Side-chain swaps in an antibody Fv against an NlpE-like protein

The site on this NlpE-like protein from Hymenobacteraceae posed a mixed chemical problem: hydrophobic side chains lay among acidic residues and loop backbone. A binder had to cover the nonpolar surface without leaving buried polar groups unpaired.

Target: MKYRLLTILLPLFLFSCNESKEFKKTKEESNKYISVEIDTLLENPSRFDGKYIEVSGILLYEFENVGLYKTRADANRKDSKNALWTDFEERLLPEEELEKLKNKKVIVRGQVNSESKGHLMQFAGTLEKVDYLKY

Starting Fv: VH: QVQLVQSGAEVKKPGASVKVSCKASGYTFTDYLINWVRQAPGQGLEWMGWINLRNGLTDYAQKVQGRVTMTADTSTSTAYMDLRSLRSDDTAVYYCARGGYGEYQAEMEVWGQGTTVTVSS VL: DIVMTQTPLSLSVTPGQPASISCKSSQSLVFSGGFTFLMWYLQKPGQPPQLLIYEVSKRVSGVPDRFSGSGSGTDFTLKISRVEAEDVGIYYCMQSFSYSFTFGQGTKVEIK

Backbone model:
């Protein structure tokens, strides 16, 4: 009788499975990218200037605000000083897929440009040539 | 509510400088860019530059680069455009303009009333 | 700088008739394969400019639906389906794709 809660949870796990999707333009250059925590990247973007990195963050994809945010709260406030302007490679994924990713955590790969502060210089820096996205 | 009020008309001689003010009210001044746009008599609109008040960065139109400085005083919520080494072709109405409320910075939704600057010998 | 070229530069319209204004940019205004940084402004006589349309086709609140924007990449059009007396003034396209904004030359719309 103390196990009835466990049987209720089993159906929920079966119905709550999320599918992961992966989009990439280049076949094999994974060792070209180093993993960087977004907090570390935002503290000093110039330290990573020109580097190819993999980083996780909260994606916004909307007019004037295509960025990878540190936290969901930052994304909700559009606090772009805690975000990187994100320049996706042409045709990495369909626009309608990007629109579905609003406020979702994603993993992206790109090249850091700390001298570019994104649209209207509002961001902490830019991830250029973004050729990989996973969520 | 959201309003930009500019300083009054100016008459200057060639070689002088002018400083136009733009006082903002009704919103959080440091959350938005301020653009400066001018219009010579009978001519079209010419963007001069913007100042990003979140980080203090500026960008200026190439035609006025080196002669213009855009600044702000956050304690008075006032933006300034200082144009130096004035020429007769700087005669124009000068507008300040702010981006859209909350989300859109690249559009110019709120405009000041304009400041006429006349440069004549 | 991105050059914005408007045609025609002047337009005389009988009230109730349509008007169409072309704007061409010297390079694509599309970012990340989706967003296009093209706006339309109206400057009525004696007034500051006012924003009509942002992102090619999106009307600002309060702008009548007789105004429509269209286009892609480098070629854009503003249409007024039935011109009214209050629509007179100078229409400008503008790009904010680059850090340095640029306007088209303007199109003067008059009632004949």
């Amino acid at each position: 009788m103390k196990y009835r809660l466990l049987t209720i949870l089993l159906p929920l796990f079966l119905f709550s499975c999320n599918e992961s999707k992966e989009f990439k333009k280049t076949k094999e250059e994974s060792n070209k990218y180093i993993s960087v925590e977004i907090d570390t990247l935002l503290e000093n973007p110039s330290r990573f200037d020109g580097k190819y990195i993999e980083v996780s963050g909260i994606l916004l994809y909307e007019f004037e605000n295509v960025g990878l945010y540190k936290t969901r709260a930052d994304a909700n406030r559009k606090d772009s000083k805690n975000a990187l302007w994100t320049d996706f490679e042409e045709r990495l994924l369909p626009e309608e897929e990007l629109e579905k990713l609003k406020n979702k955590k994603v993993i992206v790969r790109g090249q850091v440009n700390s001298e570019s502060k994104g649209h209207l210089m509002q961001f902490a820096g830019t991830l250029e040539k973004v050729d990989y996205l996973k969520y | 509510q959201v309003q930009l009020v500019q300083s009054g008309a100016e008459v200057k001689k060639p070689g002088a400088s002018v400083k136009v003010s733009c006082k903002a009210s009704g919103y959080t001044f440091t959350d938005y860019l301020i653009n400066w746009v001018r219009q010579a008599p009978g001519q079209g609109l010419e963007w001069m530059g913007w100042i990003n008040l979140r980080n203090g960065l500026t960008d200026y139109a190439q035609k006025v680069q080196g002669r213009v400085t855009m600044t702000a005083d956050t304690s008075t919520s006032t933006a300034y455009m200082d144009l130096r080494s004035l020429r007769s072709d700087d005669t124009a109405v000068y507008y300040c303009a702010r981006g859209g409320y909350g989300e859109y910075q690249a559009e110019m939704e709120v405009w000041g009333q304009g400041t006429t600057v006349t440069v004549s010998s | 700088d991105i050059v914005m070229t408007q045609t025609p530069l002047s337009l005389s319209v009988t009230p109730g008739q349509p008007a169409s204004i072309s704007c061409k940019s010297s390079q694509s205004l599309v970012f990340s394969g989706g967003f296009t940084f093209l706006m339309w402004y109206l400057q009525k006589p004696g007034q500051p400019p006012q924003l009509l349309i942002y992102e090619v086709s999106k009307r600002v609140s309060g702008v009548p639906d007789r105004f429509s924007g269209s286009g892609s990449g480098t070629d854009f059009t503003l249409k007024i389906s039935r011109v009214e007396a209050e629509d007179v003034g100078i229409y400008y396209c503008m790009q904010s794709f680059s850090y340095s904004f640029t306007f088209g030359q303007g199109t003067k719309v008059e009632i004949k």

All structures and binding effects described here were computed, not measured. HC and LC mark the binder's heavy and light chains, and numbering runs sequentially along each chain.

1. LC p.Thr36Ser, in CDR-L1, gave lower predicted affinity than the starting design. The threonine had only grazed target Phe63, and the variant could not be placed reliably, so the contacts did not explain the loss.

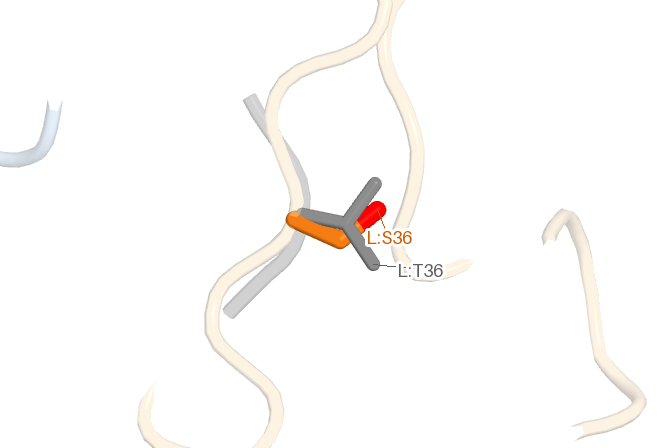
LC p.Thr36Ser overlaid on the earlier pose, with the old side chain gray and the new one orange; target residues, blue elsewhere, are too distant to appear. Only one of the repeated predictions is pictured each time, with dashes for its possible hydrogen bonds; only those that persist from model to model count as bonds in the text.

2. LC p.Phe31Ile was computed to be unfavorable. The CDR-L1 phenylalanine had rested against target Val66, Trp85 and Asp87. No dependable pose emerged with isoleucine, whose smaller, branched shape may have covered this patch less well than a flat ring.

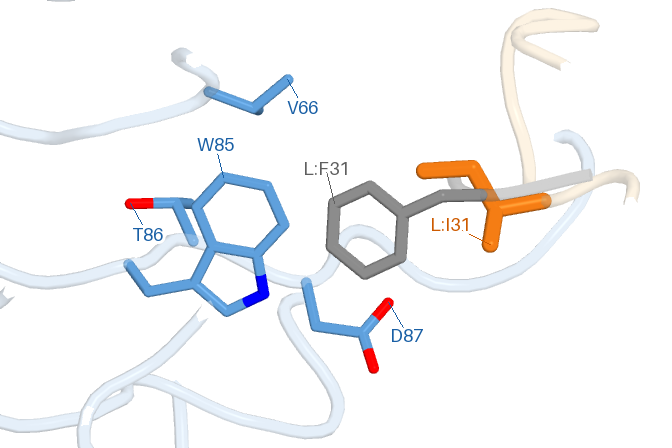
LC p.Phe31Ile overlaid on the earlier pose, with target Val66, Trp85, Thr86 and Asp87.

3. LC p.Ser32Asn left predicted affinity about the same and was not kept. The CDR-L1 serine had brushed target Tyr61, Val66 and Thr86 through Phe88. Asparagine packed against Asp87 and Phe88, hydrogen-bonding to the former and to the latter's backbone. Those bonds perhaps only repaid the cost of stripping water from the amide.

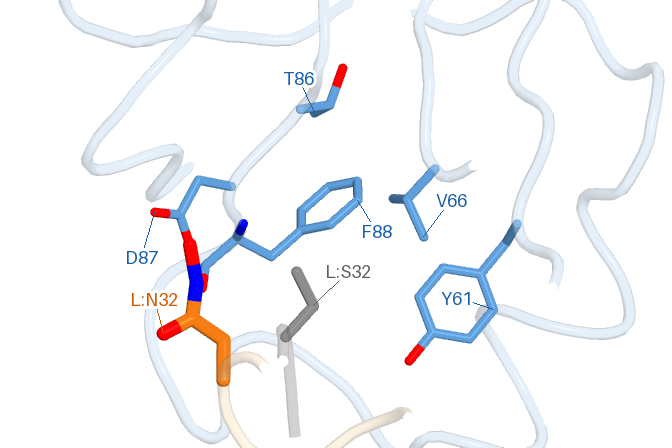
LC p.Ser32Asn with target Tyr61, Val66 and Thr86 through Phe88.

4. With LC p.Phe37Asn, predicted affinity was lower. This CDR-L1 ring had lain against target Phe63, Glu64 and His119. The variant's placement was uncertain, but a short polar amide probably could not replace that broad surface.

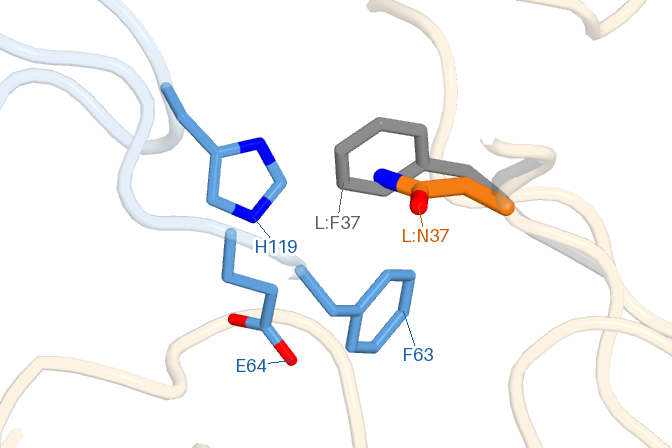
LC p.Phe37Asn overlaid on the earlier pose, with target Phe63, Glu64 and His119.

5. LC p.Tyr99Asn, in CDR-L3, gave much higher predicted affinity and became the best design so far. Tyrosine had packed against target Gly118 and Met121 and hydrogen-bonded to the Gly118 backbone. Asparagine bonded to the backbones of both Gly118 and Leu120 and lay against Leu120. A compact amide, able to donate and accept, seemed better matched to this loop. Elsewhere, LC Phe31 gained contact with target Thr86, while HC Ala106 lost its packing against target Glu64.

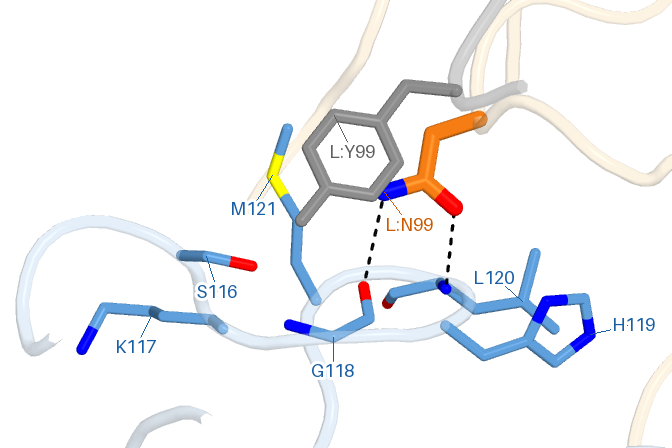
LC p.Tyr99Asn with target Ser116 through Met121.

6. HC p.Asn52Val was computed to be strongly unfavorable against the new best. The CDR-H2 asparagine had hydrogen-bonded to the backbone of target Leu120. Valine's side chain cannot do so, a plausible cause, although no reliable complex was obtained.

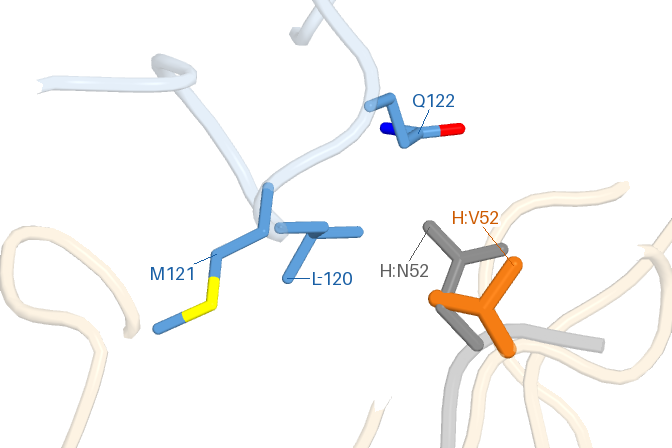
HC p.Asn52Val overlaid on the earlier pose, with target Leu120, Met121 and Gln122.

7. After HC p.Leu33Arg, in CDR-H1, predicted affinity was much lower. Leucine had made a nonpolar contact with target Leu120. The variant had no trustworthy pose; a long, charged side chain presumably suited this hydrophobic spot poorly.

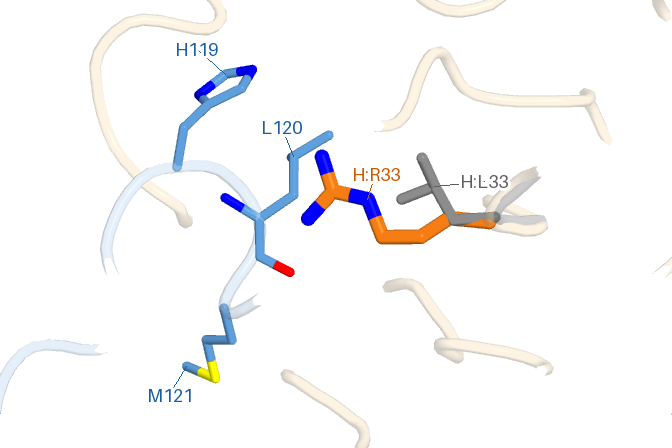
HC p.Leu33Arg overlaid on the earlier pose, with target His119, Leu120 and Met121.

8. HC p.Gln105Met was computed to be favorable and was carried forward. In the best design so far, this CDR-H3 glutamine had only skimmed target Phe63 and Glu64. Methionine packed against target Gln122, and its backbone hydrogen-bonded to Glu64. HC Tyr104 gained packing with target Glu64, while LC Tyr54 lost contact with target Phe63. The flexible, nonpolar side chain may have seated the loop better.

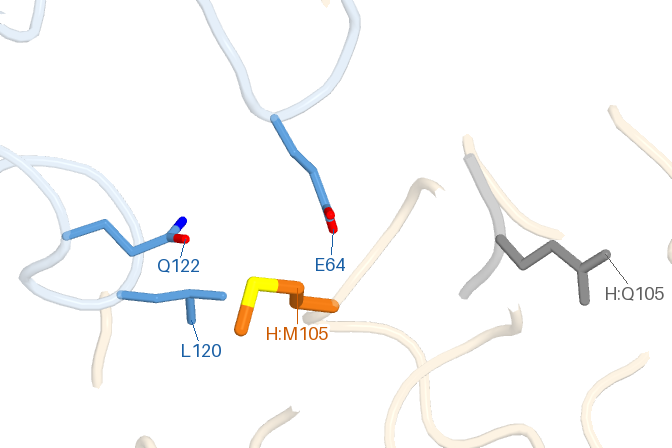
HC p.Gln105Met with target Glu64, Leu120 and Gln122, the old binder overlaid on the new pose.

9. LC p.Gly33Arg made predicted affinity much lower. The CDR-L1 glycine had scarcely met target Tyr61 and Glu95. Arginine reached target Glu90 and hydrogen-bonded to the Leu93 backbone, but LC Phe31 lost target Thr86. The contacts hardly explained so large a loss; the loop possibly needed glycine's backbone freedom.

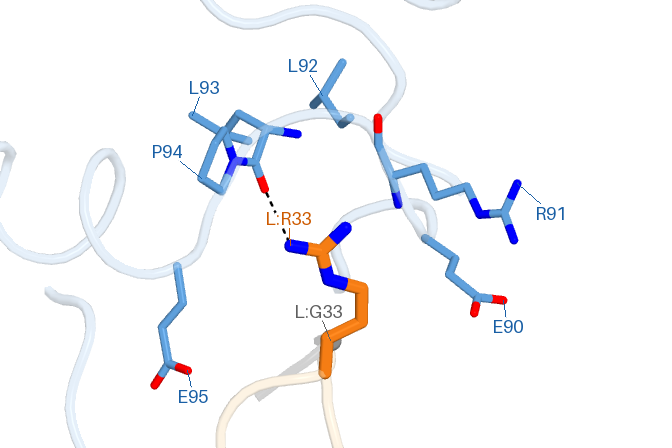
LC p.Gly33Arg with target Glu90 through Glu95.

10. LC p.Gly34Val was computed to be roughly neutral and was set aside. It traded a hydrogen bond from the CDR-L1 backbone to target Glu95 for packing against target Leu98. LC Ser32 gained contacts with target Asp87 and Phe88 but lost its bond to Tyr61. LC Asn99 gained packing against target Leu120, while HC Tyr104 and Met105 lost contacts with target Glu64. The changes apparently cancelled.

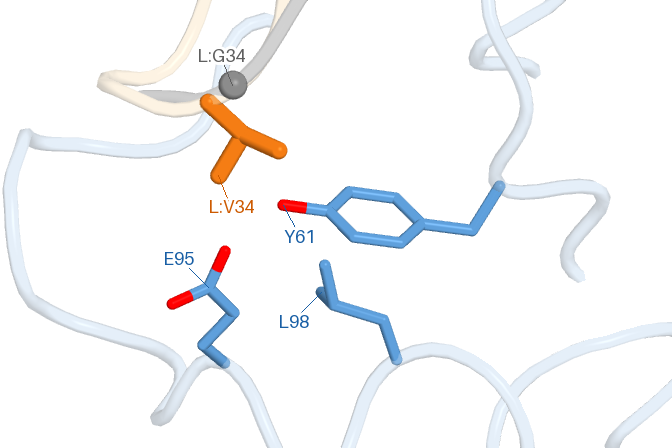
LC p.Gly34Val with target Tyr61, Glu95 and Leu98.

11. For HC p.Tyr104Ser, predicted affinity was lower. The CDR-H3 tyrosine had covered target Phe63 and Glu64, whereas serine made no lasting contact, and HC Met105 lost its bond to target Glu64. New contacts, from HC Tyr101 to target Gln122 and HC Glu107 to target His119, seemingly did not make up for the ring.

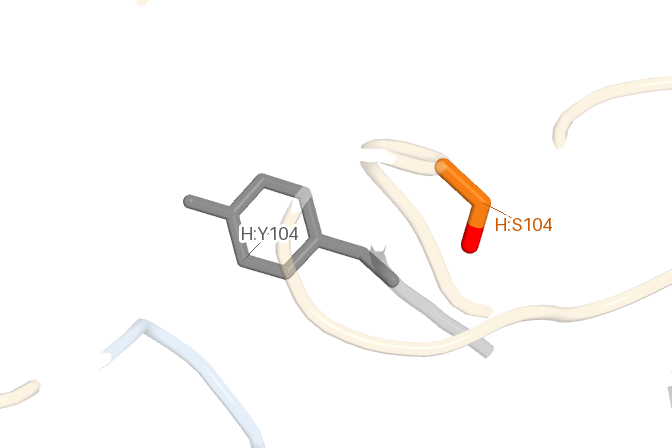
HC p.Tyr104Ser, the old binder overlaid on the new pose, with no target residue near enough to draw.

12. LC p.Gly34His gave higher predicted affinity and became the best design so far. In place of glycine's backbone bond to target Glu95, histidine packed against Tyr61, Glu95 and Leu98 and hydrogen-bonded to the Leu93 backbone. LC Ser32 also gained contacts with target Val66 and Asp87. Imidazole offers both a flat face and polar nitrogens, which may explain its advantage over valine.

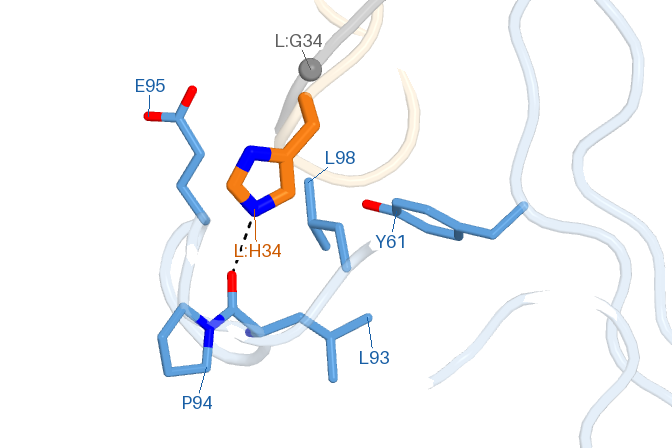
LC p.Gly34His with target Tyr61, Leu93, Pro94, Glu95 and Leu98.

13. HC p.Asn52Tyr was computed to be unfavorable. Tyrosine leaned on target Gln122 but gave up the bond to the Leu120 backbone. HC Asn55 lost its bond to the target Met121 backbone, and LC Met39 and Tyr54 parted from target Phe63. As with valine, the result suggested that this position needed its small amide.

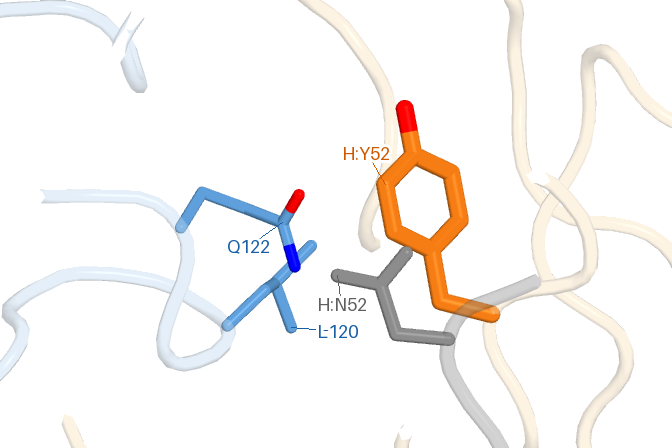
HC p.Asn52Tyr with target Leu120 and Gln122.

14. LC p.Phe31Tyr lowered predicted affinity. Tyrosine hydrogen-bonded to target Trp85 and still packed against Trp85 and Asp87, but no longer against Val66 or Thr86. LC Ser32 also lost packing with target Asp87. Accommodating the hydroxyl probably shifted a well-fitted ring.

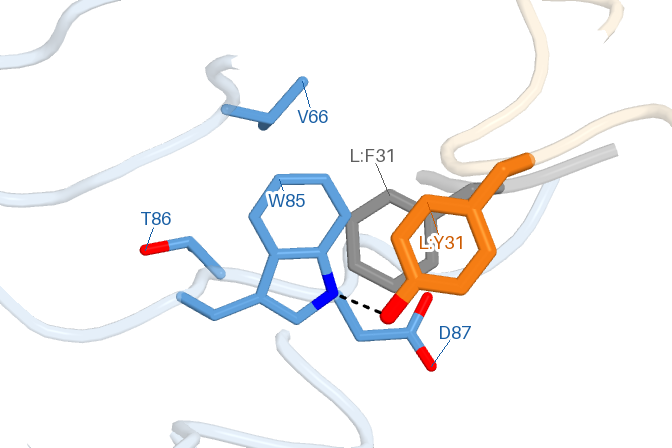
LC p.Phe31Tyr with target Val66, Trp85, Thr86 and Asp87.

15. LC p.Ser32Lys was computed to be strongly unfavorable. By now, serine hydrogen-bonded through its backbone to target Tyr61 and Asp87, and through its hydroxyl to the backbones of Thr86 and Phe88. Lysine replaced this network with a salt bridge to Asp87 and packing against Phe88. LC His34 gained a bond to target Tyr61, while LC Phe31 lost target Thr86. The charge pair appeared to be a poor trade for serine's close fit.

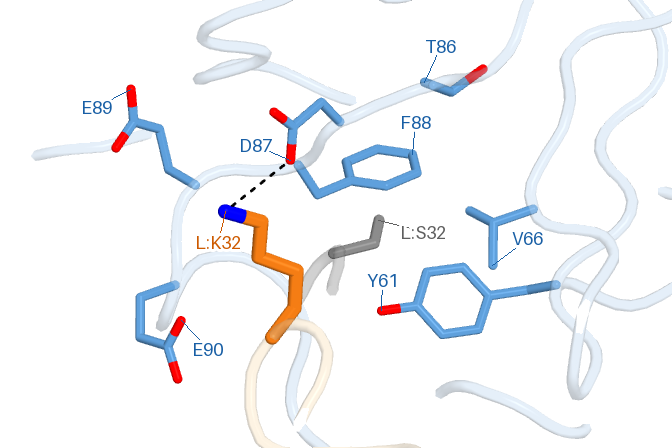
LC p.Ser32Lys with target Tyr61, Val66 and Thr86 through Glu90.

The best design overall carried LC p.Tyr99Asn + HC p.Gln105Met + LC p.Gly34His. Its predicted affinity was much higher than that of the start, and its interface was modelled with confidence.

Final Fv: VH: QVQLVQSGAEVKKPGASVKVSCKASGYTFTDYLINWVRQAPGQGLEWMGWINLRNGLTDYAQKVQGRVTMTADTSTSTAYMDLRSLRSDDTAVYYCARGGYGEYMAEMEVWGQGTTVTVSS VL: DIVMTQTPLSLSVTPGQPASISCKSSQSLVFSGHFTFLMWYLQKPGQPPQLLIYEVSKRVSGVPDRFSGSGSGTDFTLKISRVEAEDVGIYYCMQSFSNSFTFGQGTKVEIK

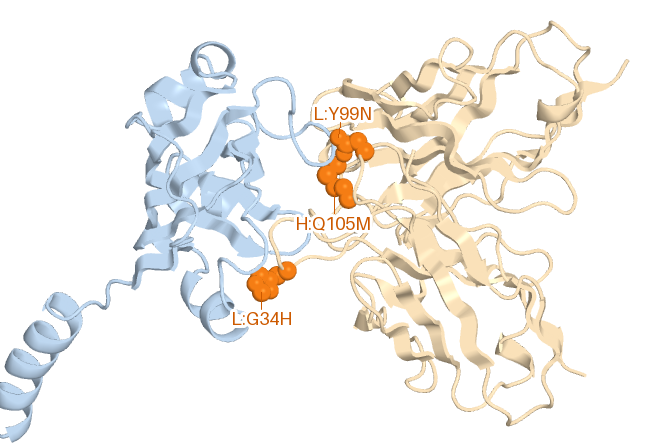
The final complex, with the target pale blue, the binder pale orange and the side chains that differ from the start as orange spheres.

Around target Gly118 through Met121, the predictions favored nonpolar cover from HC Leu33, Trp50 and Leu57 and LC Phe101, with small amides at HC Asn52, HC Asn55 and LC Asn99 pairing with the backbone. Around target Phe63 and Glu64, they favored rings at LC Phe37 and HC Tyr104, alongside the untested LC Phe35, and methionine at HC 105. Along CDR-L1, they favored a plain phenyl ring at LC 31, a small polar residue at LC 32, glycine at LC 33 and histidine at LC 34.

The predictions disfavored shrinking the rings at LC 31, LC 37 or HC 104, and replacing the amide at HC 52. Despite the site's acidic residues, they also weighed heavily against long, positively charged side chains at HC 33, LC 32 and LC 33.